The target was tubulin glycylase 3B (TTLL3B) from Drosophila melanogaster.

Target sequence: LEERMAFIEDYQQTQARSLLLYVREHQPAELISENGTIFSTTLDFALGKVKKMVRHAEHYSLDDARIKPPTPAEIVENQTFMVQSTDVLKSNAKFKVSEKVMAEYARLAGLYLDQIESLRPDYRWDGSRNLWILKPGYQSRGIGIVIRSSLDDILQWTSNNQNKKYIVQKYIERPLLIYRTKFDIRQYMLLTITDTKVSIWTYRDCYLRFSSQEFTMDDLRESIHLTNNSVQKRYKNKTNRDSRLPKNNMWSLDQFKNYLRIMGAPDGSWSKTYNGFKQNLVAVVMASLDETELLQNAFELYGCDFMLDEHYNPILIEINSTPDLSPSTEITARICPMVLKDCIRVVVDLPKNPTAAT

Starting nanobody, numbered sequentially rather than by an antibody scheme: EVQLVESGGGLVQAGGSLRLFCAASGFTFSSYAMAWLRQAPGKRREWVALITRGGSTDYADSVKDRFTISRDNAKNTVSLQMNSLKPEDTAIYFCAADTGWEVVYGTSPSDYDYWGQGTQVTVSS

Folding the sequences together gives this model.
Amino acid sequence: LEERMAFIEDYQQTQARSLLLYVREHQPAELISENGTIFSTTLDFALGKVKKMVRHAEHYSLDDARIKPPTPAEIVENQTFMVQSTDVLKSNAKFKVSEKVMAEYARLAGLYLDQIESLRPDYRWDGSRNLWILKPGYQSRGIGIVIRSSLDDILQWTSNNQNKKYIVQKYIERPLLIYRTKFDIRQYMLLTITDTKVSIWTYRDCYLRFSSQEFTMDDLRESIHLTNNSVQKRYKNKTNRDSRLPKNNMWSLDQFKNYLRIMGAPDGSWSKTYNGFKQNLVAVVMASLDETELLQNAFELYGCDFMLDEHYNPILIEINSTPDLSPSTEITARICPMVLKDCIRVVVDLPKNPTAAT
Amino acid sequence: EVQLVESGGGLVQAGGSLRLFCAASGFTFSSYAMAWLRQAPGKRREWVALITRGGSTDYADSVKDRFTISRDNAKNTVSLQMNSLKPEDTAIYFCAADTGWEVVYGTSPSDYDYWGQGTQVTVSS
């Protein structure tokens, strides 16, 4: 019940941000009509929700995050907001306010979004469609993953599958695209523990995985949106796909670096991206170690999946504790054996060759 | 016996060029990525350049566009062409065989299997 209530609150907060983003991205004249059916109180509600989120993020009272049942009045307010905001976002319903009033709402939307995005940079990637990805906790390799937008559908779907554990995550709607196609980056990480000392290693090479079809938010099929190799190998590339993309749907790091040069990316863009991988992975591991029992003289190899934003900043999607190292393309046939050989060199060979202290 | 032997260091005036060489023996050279590191007086060692097994290169920001790393698997050598040298490039330069992994946290012994003895590069103003 508490998890369900927490998700409903997250969904409603995301709807409020989605509405404000929609308002920011359109001209005020596009959003209004004399025959409009949407009340300005819907905007007031969304602004209030986001302002409350900003205050919560600034004050760090996270250990006392109590979720209280809404009052009957709050239920009605939430329902009215959800209906009206959905009509705007999904049906292009118009506001019944003057253009001057709408312009002021757009200014406030921008202000509040800037505030929350400075505190939660990941919110920049959410978009306006309130999409969520549902992952079964008992399966891997993309099996059973679905993307849904409707709160009722998500709640019904999870109720119909109560015997199974699911993870519900906000879908990243605004990833960087290469030739209009979604991709991720597989980055390997090695965790070693010797004499109760933990070391975190990142592999210097990586590879990109592309979906088989052009990216669109109008179609939520897995062939467009799930870049896992196990998913994509079941699909043939569409004929309208950009011919500069690889047939096997993978790029080496060198191919990506060449793309960055061709696109005029700022000097050092890859170095910045890779440093972001390192920072993200260190942060996640260190947060987990406080709650983890350390085993002496152990190592673990992880497959880490990142997307990028339009400024080449990394977005950590997943850390897989049992990465598939089977060669599936000429890229993985080269990289995966090297990762394993280099892992042995770190774990076995380096302890025999003392070096200067770091 | 594994050996990495650097050569080509010396004294050069600012704005000048040097080419460093590293000869490798006693291990399967083509199986390793190779790196150059340097240590200025009173400072920690810092990474300078890397070349992968497949020939991909990467450079520290401080030397990008001035230094070029290359390798010759047939001769078991890696080289570093250093152009537009500055006094702050003065250091002992080390050749190293890279494990493919970078330590990003911790006090592990090293992310390099083998090291050379170093060669001195001095850049006068």

All structures and binding effects described here came from a prediction model, not from laboratory measurements.

## Candidate 1

Mutating valine 103 to isoleucine and threonine 107 to glutamine, both in CDR3, left predicted binding about the same. Ile103 rested against the target's Trp201 just as valine had. Thr107 had only grazed target Lys197 and Ser199, whereas the longer Gln107 hydrogen bonded to the lysine and made a backbone hydrogen bond to the serine. These additions brought no net benefit, so the starting design remained the incumbent.

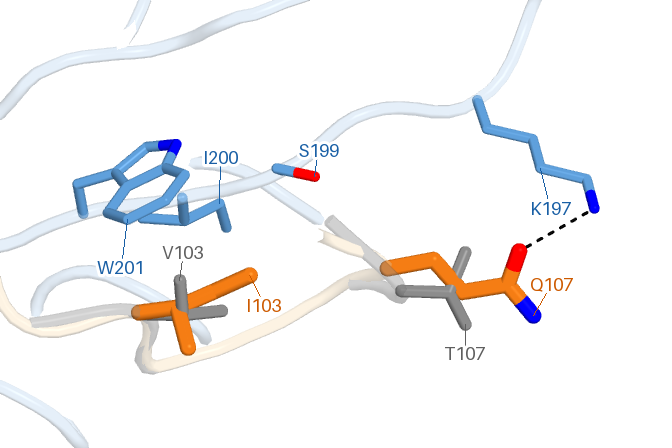
Valine 103 to isoleucine and threonine 107 to glutamine, with old side chains gray, new ones orange, and target residues including Lys197, Ser199 and Trp201 blue. Here and below, any dashes link polar atoms that lie close in one sampled model; the description keeps to bonds found in a majority of the models.

## Candidate 2

Aspartate 58 to tyrosine, in CDR2, was predicted to be harmful and was dropped. Asp58 had no consistent partner on the target, and the tyrosine could not be placed reliably, so the contacts did not explain the loss.

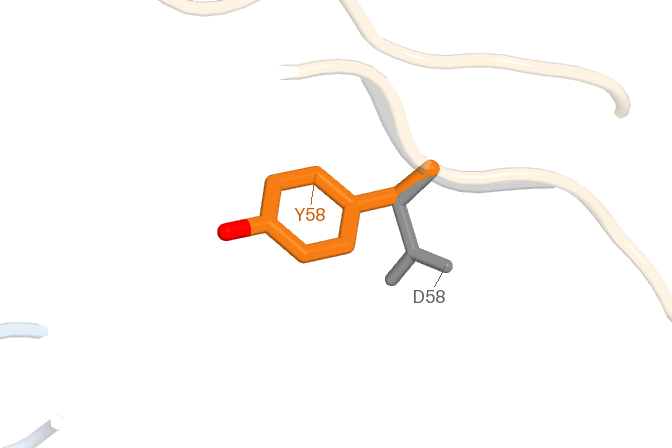
Aspartate 58 to tyrosine, with the old binder laid onto the new pose.

## Candidate 3

Valine 104 to leucine, in CDR3, was predicted to be harmless but no improvement, and was not kept. Both residues formed a main-chain hydrogen bond with target Ile200 and nestled among Ile200, Thr202, Lys278 and Val282. The site apparently had room for one more carbon but offered it no new partner.

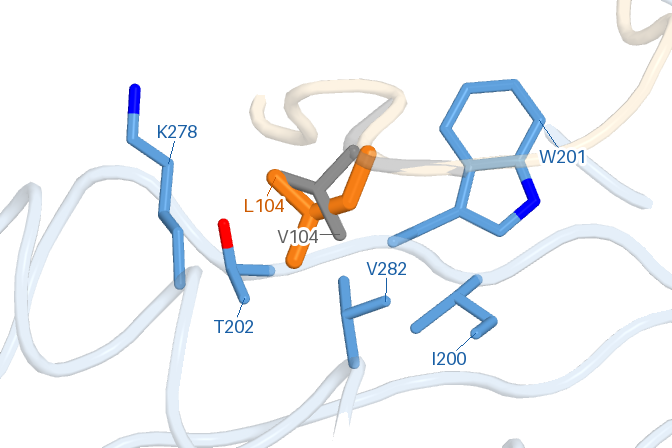
Valine 104 to leucine among target Ile200, Thr202, Lys278 and Val282.

## Candidate 4

With serine 30 to aspartate in CDR1 and aspartate 113 to asparagine in CDR3, predicted binding was stronger, and this became the incumbent. Position 30 made no lasting contact in either form. Asp113 had leaned on target Leu350, while Asn113 hydrogen bonded to the backbone of target Arg345, and the binder's Tyr32 also gained a hydrogen bond to that arginine. An amide can donate to a backbone carbonyl where a carboxylate cannot, a plausible explanation, although neither mutation was tested alone.

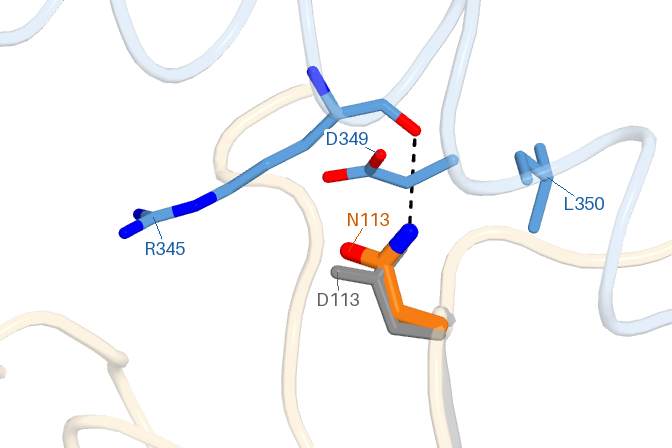
Aspartate 113 to asparagine near target Arg345, Asp349 and Leu350.

## Candidate 5

Alanine 33 to histidine in CDR1, with leucine 50 to tyrosine and glycine 54 to tyrosine in CDR2, was probably inferior by the score and was set aside. The old residues had made little or no contact. Now His33 hydrogen bonded to target Asp342, Tyr50 lay against target Arg204, and Tyr54 both touched and hydrogen bonded to target Arg334. However, the binder's Tyr32 and Ser56 lost their hydrogen bonds and its Thr99 left target Val346, which may have outweighed the gains.

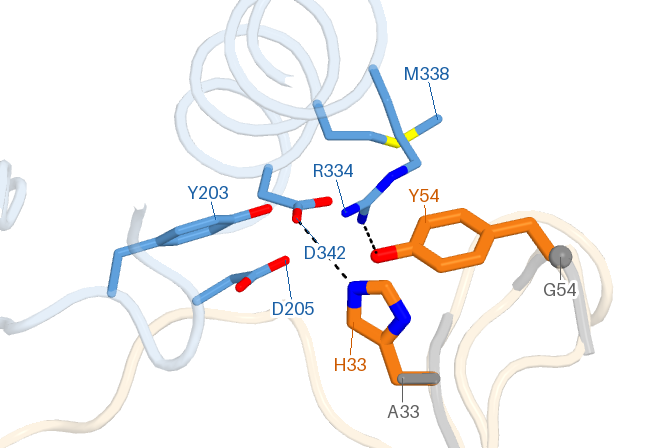
Glycine 54 to tyrosine and alanine 33 to histidine near target Arg334, Met338 and Asp342, with the old binder laid onto the new pose.

## Candidate 6

Valine 104 to phenylalanine plus tyrosine 105 to tryptophan was expected to reduce affinity, so the incumbent stood. Both CDR3 positions kept their main-chain bonds to target Ile200, and Trp105 added contact with target Val282. Phe104, though, gave up side-chain packing against target Ile200 and Thr202 and reached Gln279 instead, while the binder's Ser108 came off target Trp201. The larger rings may have fitted poorly between the target's strand and helix.

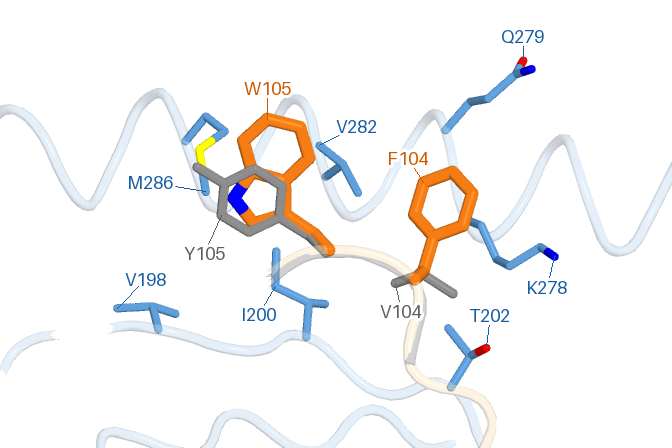
Valine 104 to phenylalanine and tyrosine 105 to tryptophan beside target Ile200, Thr202, Gln279, Val282 and Met286.

## Candidate 7

Threonine 52 to tyrosine in CDR2 and tyrosine 114 to histidine in CDR3 made little difference to predicted binding, and neither was retained. Tyr52 just brushed target Arg204, where threonine had made no stable contact, and His114 skimmed target Asn353 as tyrosine had. Such marginal contacts were consistent with a neutral result.

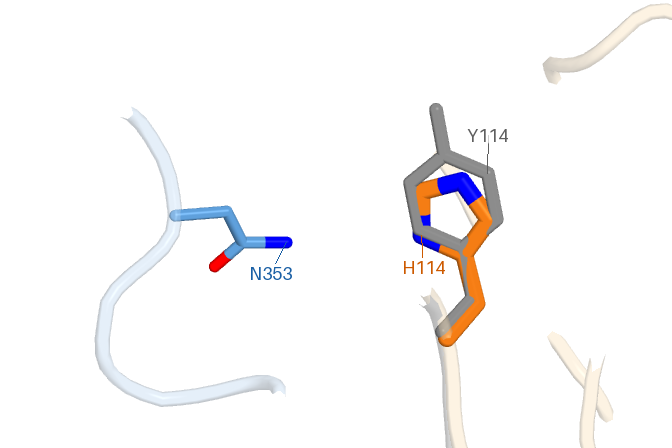
Tyrosine 114 to histidine beside target Asn353.

## Candidate 8

The candidate carrying leucine 50 to tyrosine and tyrosine 114 to serine was expected to be a far weaker binder and was discarded. Tyr50 turned a glancing contact with target Arg204 into proper packing, but the small Ser114 no longer reached target Asn353, and the binder's Ser31 lost a hydrogen bond to target Arg345. Since histidine had been tolerated at 114, losing the ring may have mattered, though these modest changes hardly accounted for so large a drop.

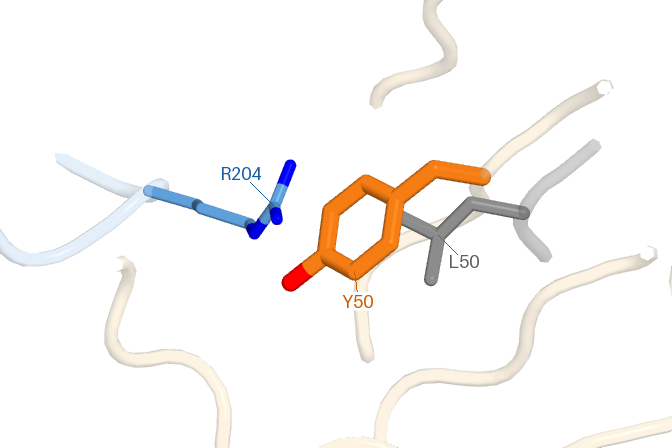
Leucine 50 to tyrosine beside target Arg204.

## Candidate 9

Leucine 50 to tyrosine with valine 103 to leucine was level by the score, leaving the incumbent in place. Tyr50 again settled against target Arg204, and Leu103 kept valine's contact with target Trp201. Elsewhere, gains and losses seemed to cancel: the binder's Thr99 and Pro109 picked up target Leu350, for example, while its Trp101 lost a hydrogen bond to the backbone of target Asp342.

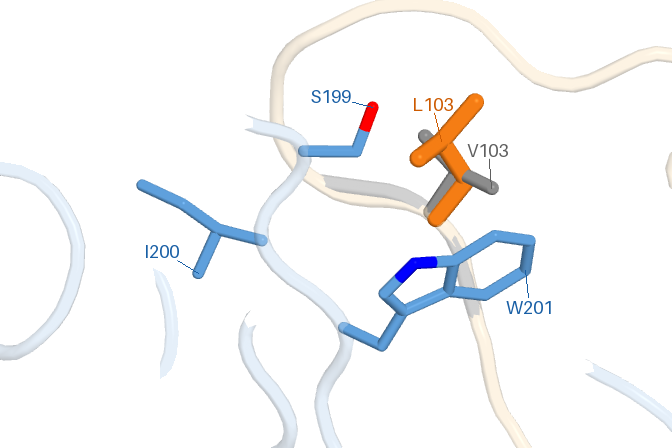
Valine 103 to leucine near target Ser199, Ile200 and Trp201.

## Candidate 10

Valine 103 to leucine with threonine 107 to glutamate was predicted to be slightly helpful, giving a new incumbent. Leu103 stayed on target Trp201, and Glu107 preserved the backbone hydrogen bond to target Ser199 that threonine made in the previous incumbent. The binder's Pro109 and Trp115 gained packing against target Pro354 and Ala356, respectively. Glutamate also put a negative charge near target Lys197, which may have contributed.

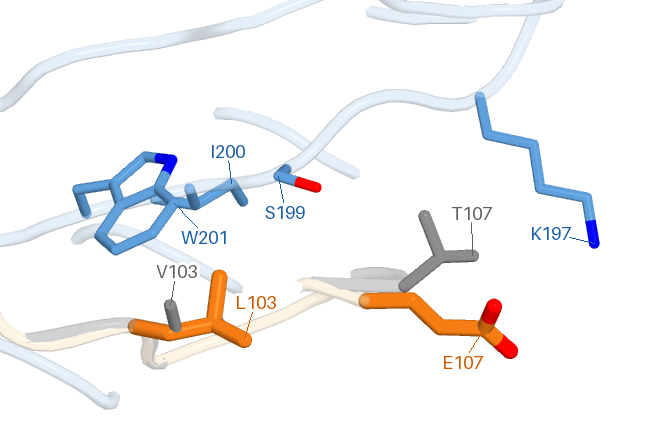
Valine 103 to leucine and threonine 107 to glutamate near target Lys197, Ser199 and Trp201.

## Candidate 11

After leucine 50 to tyrosine, glycine 54 to serine and leucine 103 to valine, predicted binding was far weaker, and all three were rejected. Locally little changed: position 50 still only grazed target Arg204, position 54 had no partner, and position 103 remained on target Trp201. The binder shifted as a whole, however, and despite some new contacts lost hydrogen bonds from Ser31 to target Arg345 and from Trp101 to target Asp342. That shift may explain the drop, but could not be traced to one mutation.

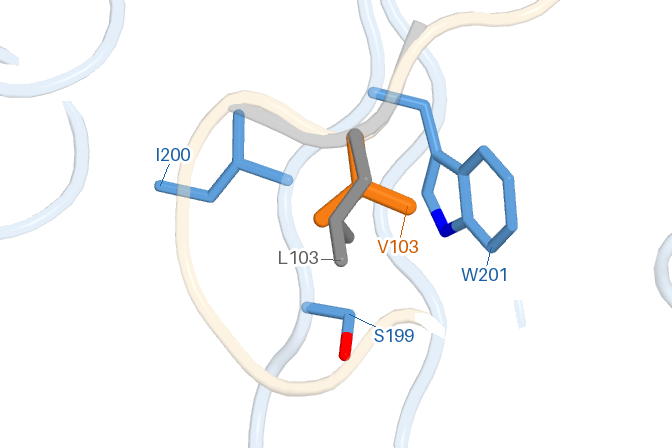
Leucine 103 to valine near target Ser199, Ile200 and Trp201.

## Candidate 12

Leucine 50 to tyrosine, glycine 54 to tyrosine and the framework mutation lysine 64 to arginine were together expected to enhance affinity slightly, and all entered the incumbent. Tyr50 made fuller contact with target Arg204 than leucine had, and Tyr54 lay against target Arg334, which glycine had not reached. Aromatic rings suit arginine's flat, charged group, a possible source of the gain, although these tyrosines had not sufficed in candidate 5. Position 64 had no regular contact either way.

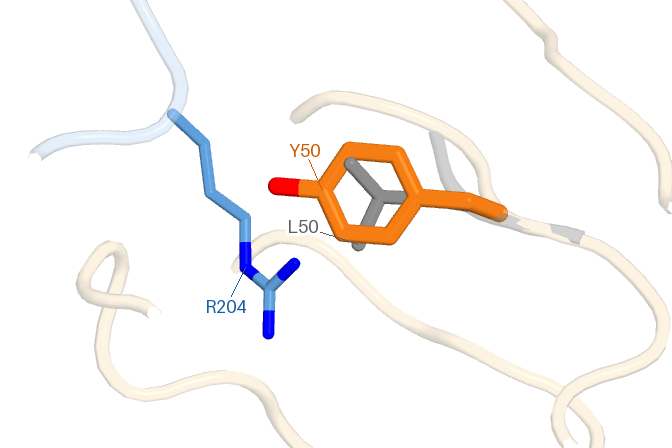
Leucine 50 to tyrosine next to target Arg204.

## Candidate 13

Alanine 33 to threonine, arginine 64 to lysine and leucine 103 to valine gave a candidate that was inferior by the score and went no further. Positions 33 and 64 had no persistent partners before or after, and Val103 touched target Trp201 as leucine had. The contacts offered no explanation.

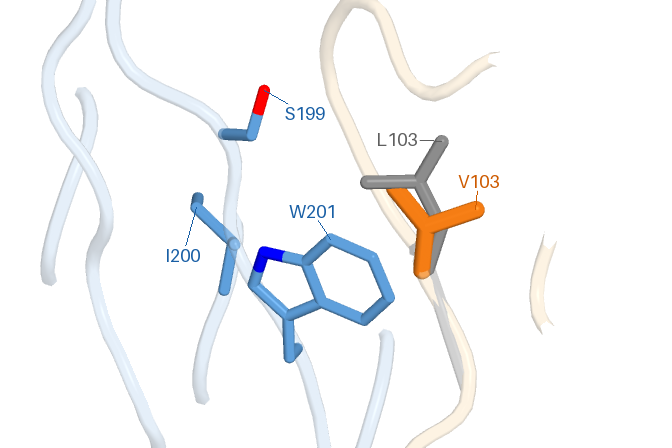
Leucine 103 to valine alongside target Ser199, Ile200 and Trp201.

## Candidate 14

Alanine 33 to threonine and arginine 64 to lysine, this time with Leu103 intact, also weakened predicted binding, so the incumbent held. The pair was therefore unfavorable even without Val103. Neither position engaged the target, but the binder's Tyr32 lost its hydrogen bond to target Arg345. A branched threonine next door might have disturbed it, though an effect of Lys64 could not be excluded.

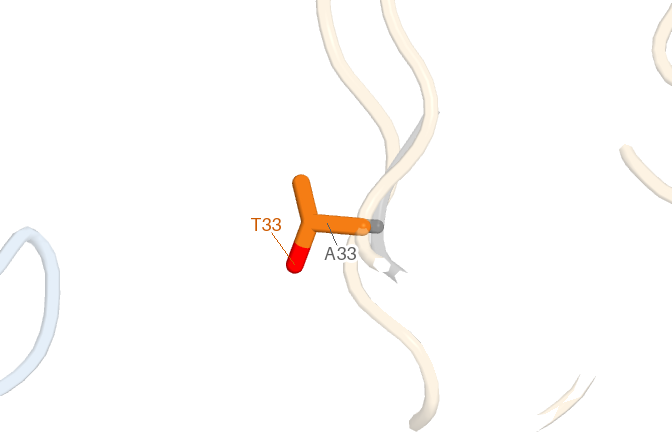
Alanine 33 to threonine in the binder.

## Candidate 15

Alanine 33 to histidine with tyrosine 114 to histidine was expected to leave affinity about unchanged and was not adopted. Unlike alanine, His33 reached target Met338 and hydrogen bonded to target Asp342, while His114 turned a faint contact with target Asn353 into a hydrogen bond. Meanwhile the binder's Arg53 lost its salt bridge to Asp342, though it also escaped the like charge of target Arg345, and Tyr32 lost its bond to that arginine. The binder seemed to have traded one set of polar contacts for another.

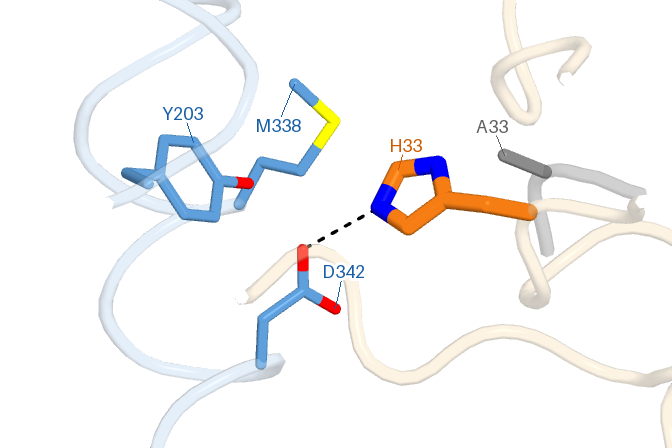
Alanine 33 to histidine near target Tyr203, Met338 and Asp342.

## The resulting design and the target's preferences

Candidate 12 was the best overall. It carried Asp30, Tyr50, Tyr54, Arg64, Leu103, Glu107 and Asn113, and its predicted binding was far stronger than the starting design's, with moderate confidence in the modelled interface.

Final sequence: EVQLVESGGGLVQAGGSLRLFCAASGFTFDSYAMAWLRQAPGKRREWVAYITRYGSTDYADSVRDRFTISRDNAKNTVSLQMNSLKPEDTAIYFCAADTGWELVYGESPSDYNYWGQGTQVTVSS

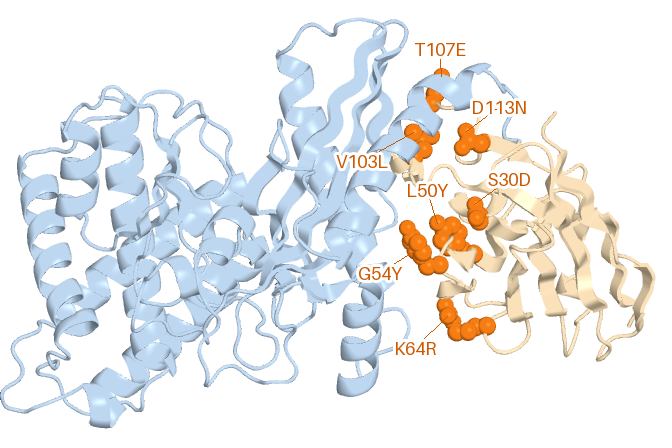
The final complex, with the target pale blue, the binder pale orange and the mutated side chains as orange spheres.

CDR3 carried the modelled interface. Its Trp101, never mutated, sat in a largely hydrophobic pocket that included target Tyr188, Leu190, Trp201, Val339 and Val346. The binder's Gly100, Glu102, Val104 and Tyr105 paired their backbones with the target stretch from Ile200 to Arg204. Acidic binder residues met the basic target residues around it: Asp98 bridged to Arg204, Glu102 to Arg204 and Lys278, and Glu107, in the final model, to Lys197.

Around that core, the predictions favored aliphatic residues at binder positions 103 and 104, glutamate at 107, an amide at 113 for the backbone of target Arg345, and tyrosines at 50 and 54 against target arginines. Every gain came from a combination, and Tyr50 in particular appeared in both improved and much poorer candidates.

The predictions disfavored enlarging 104 and 105 together, tyrosine at 58, and the combinations containing Ser114, Ser54 or Thr33 with Lys64. They generally favored preserving the hydrogen bonds from the binder's Ser31 and Tyr32 to target Arg345, since no candidate that traded one of these for new contacts came out ahead.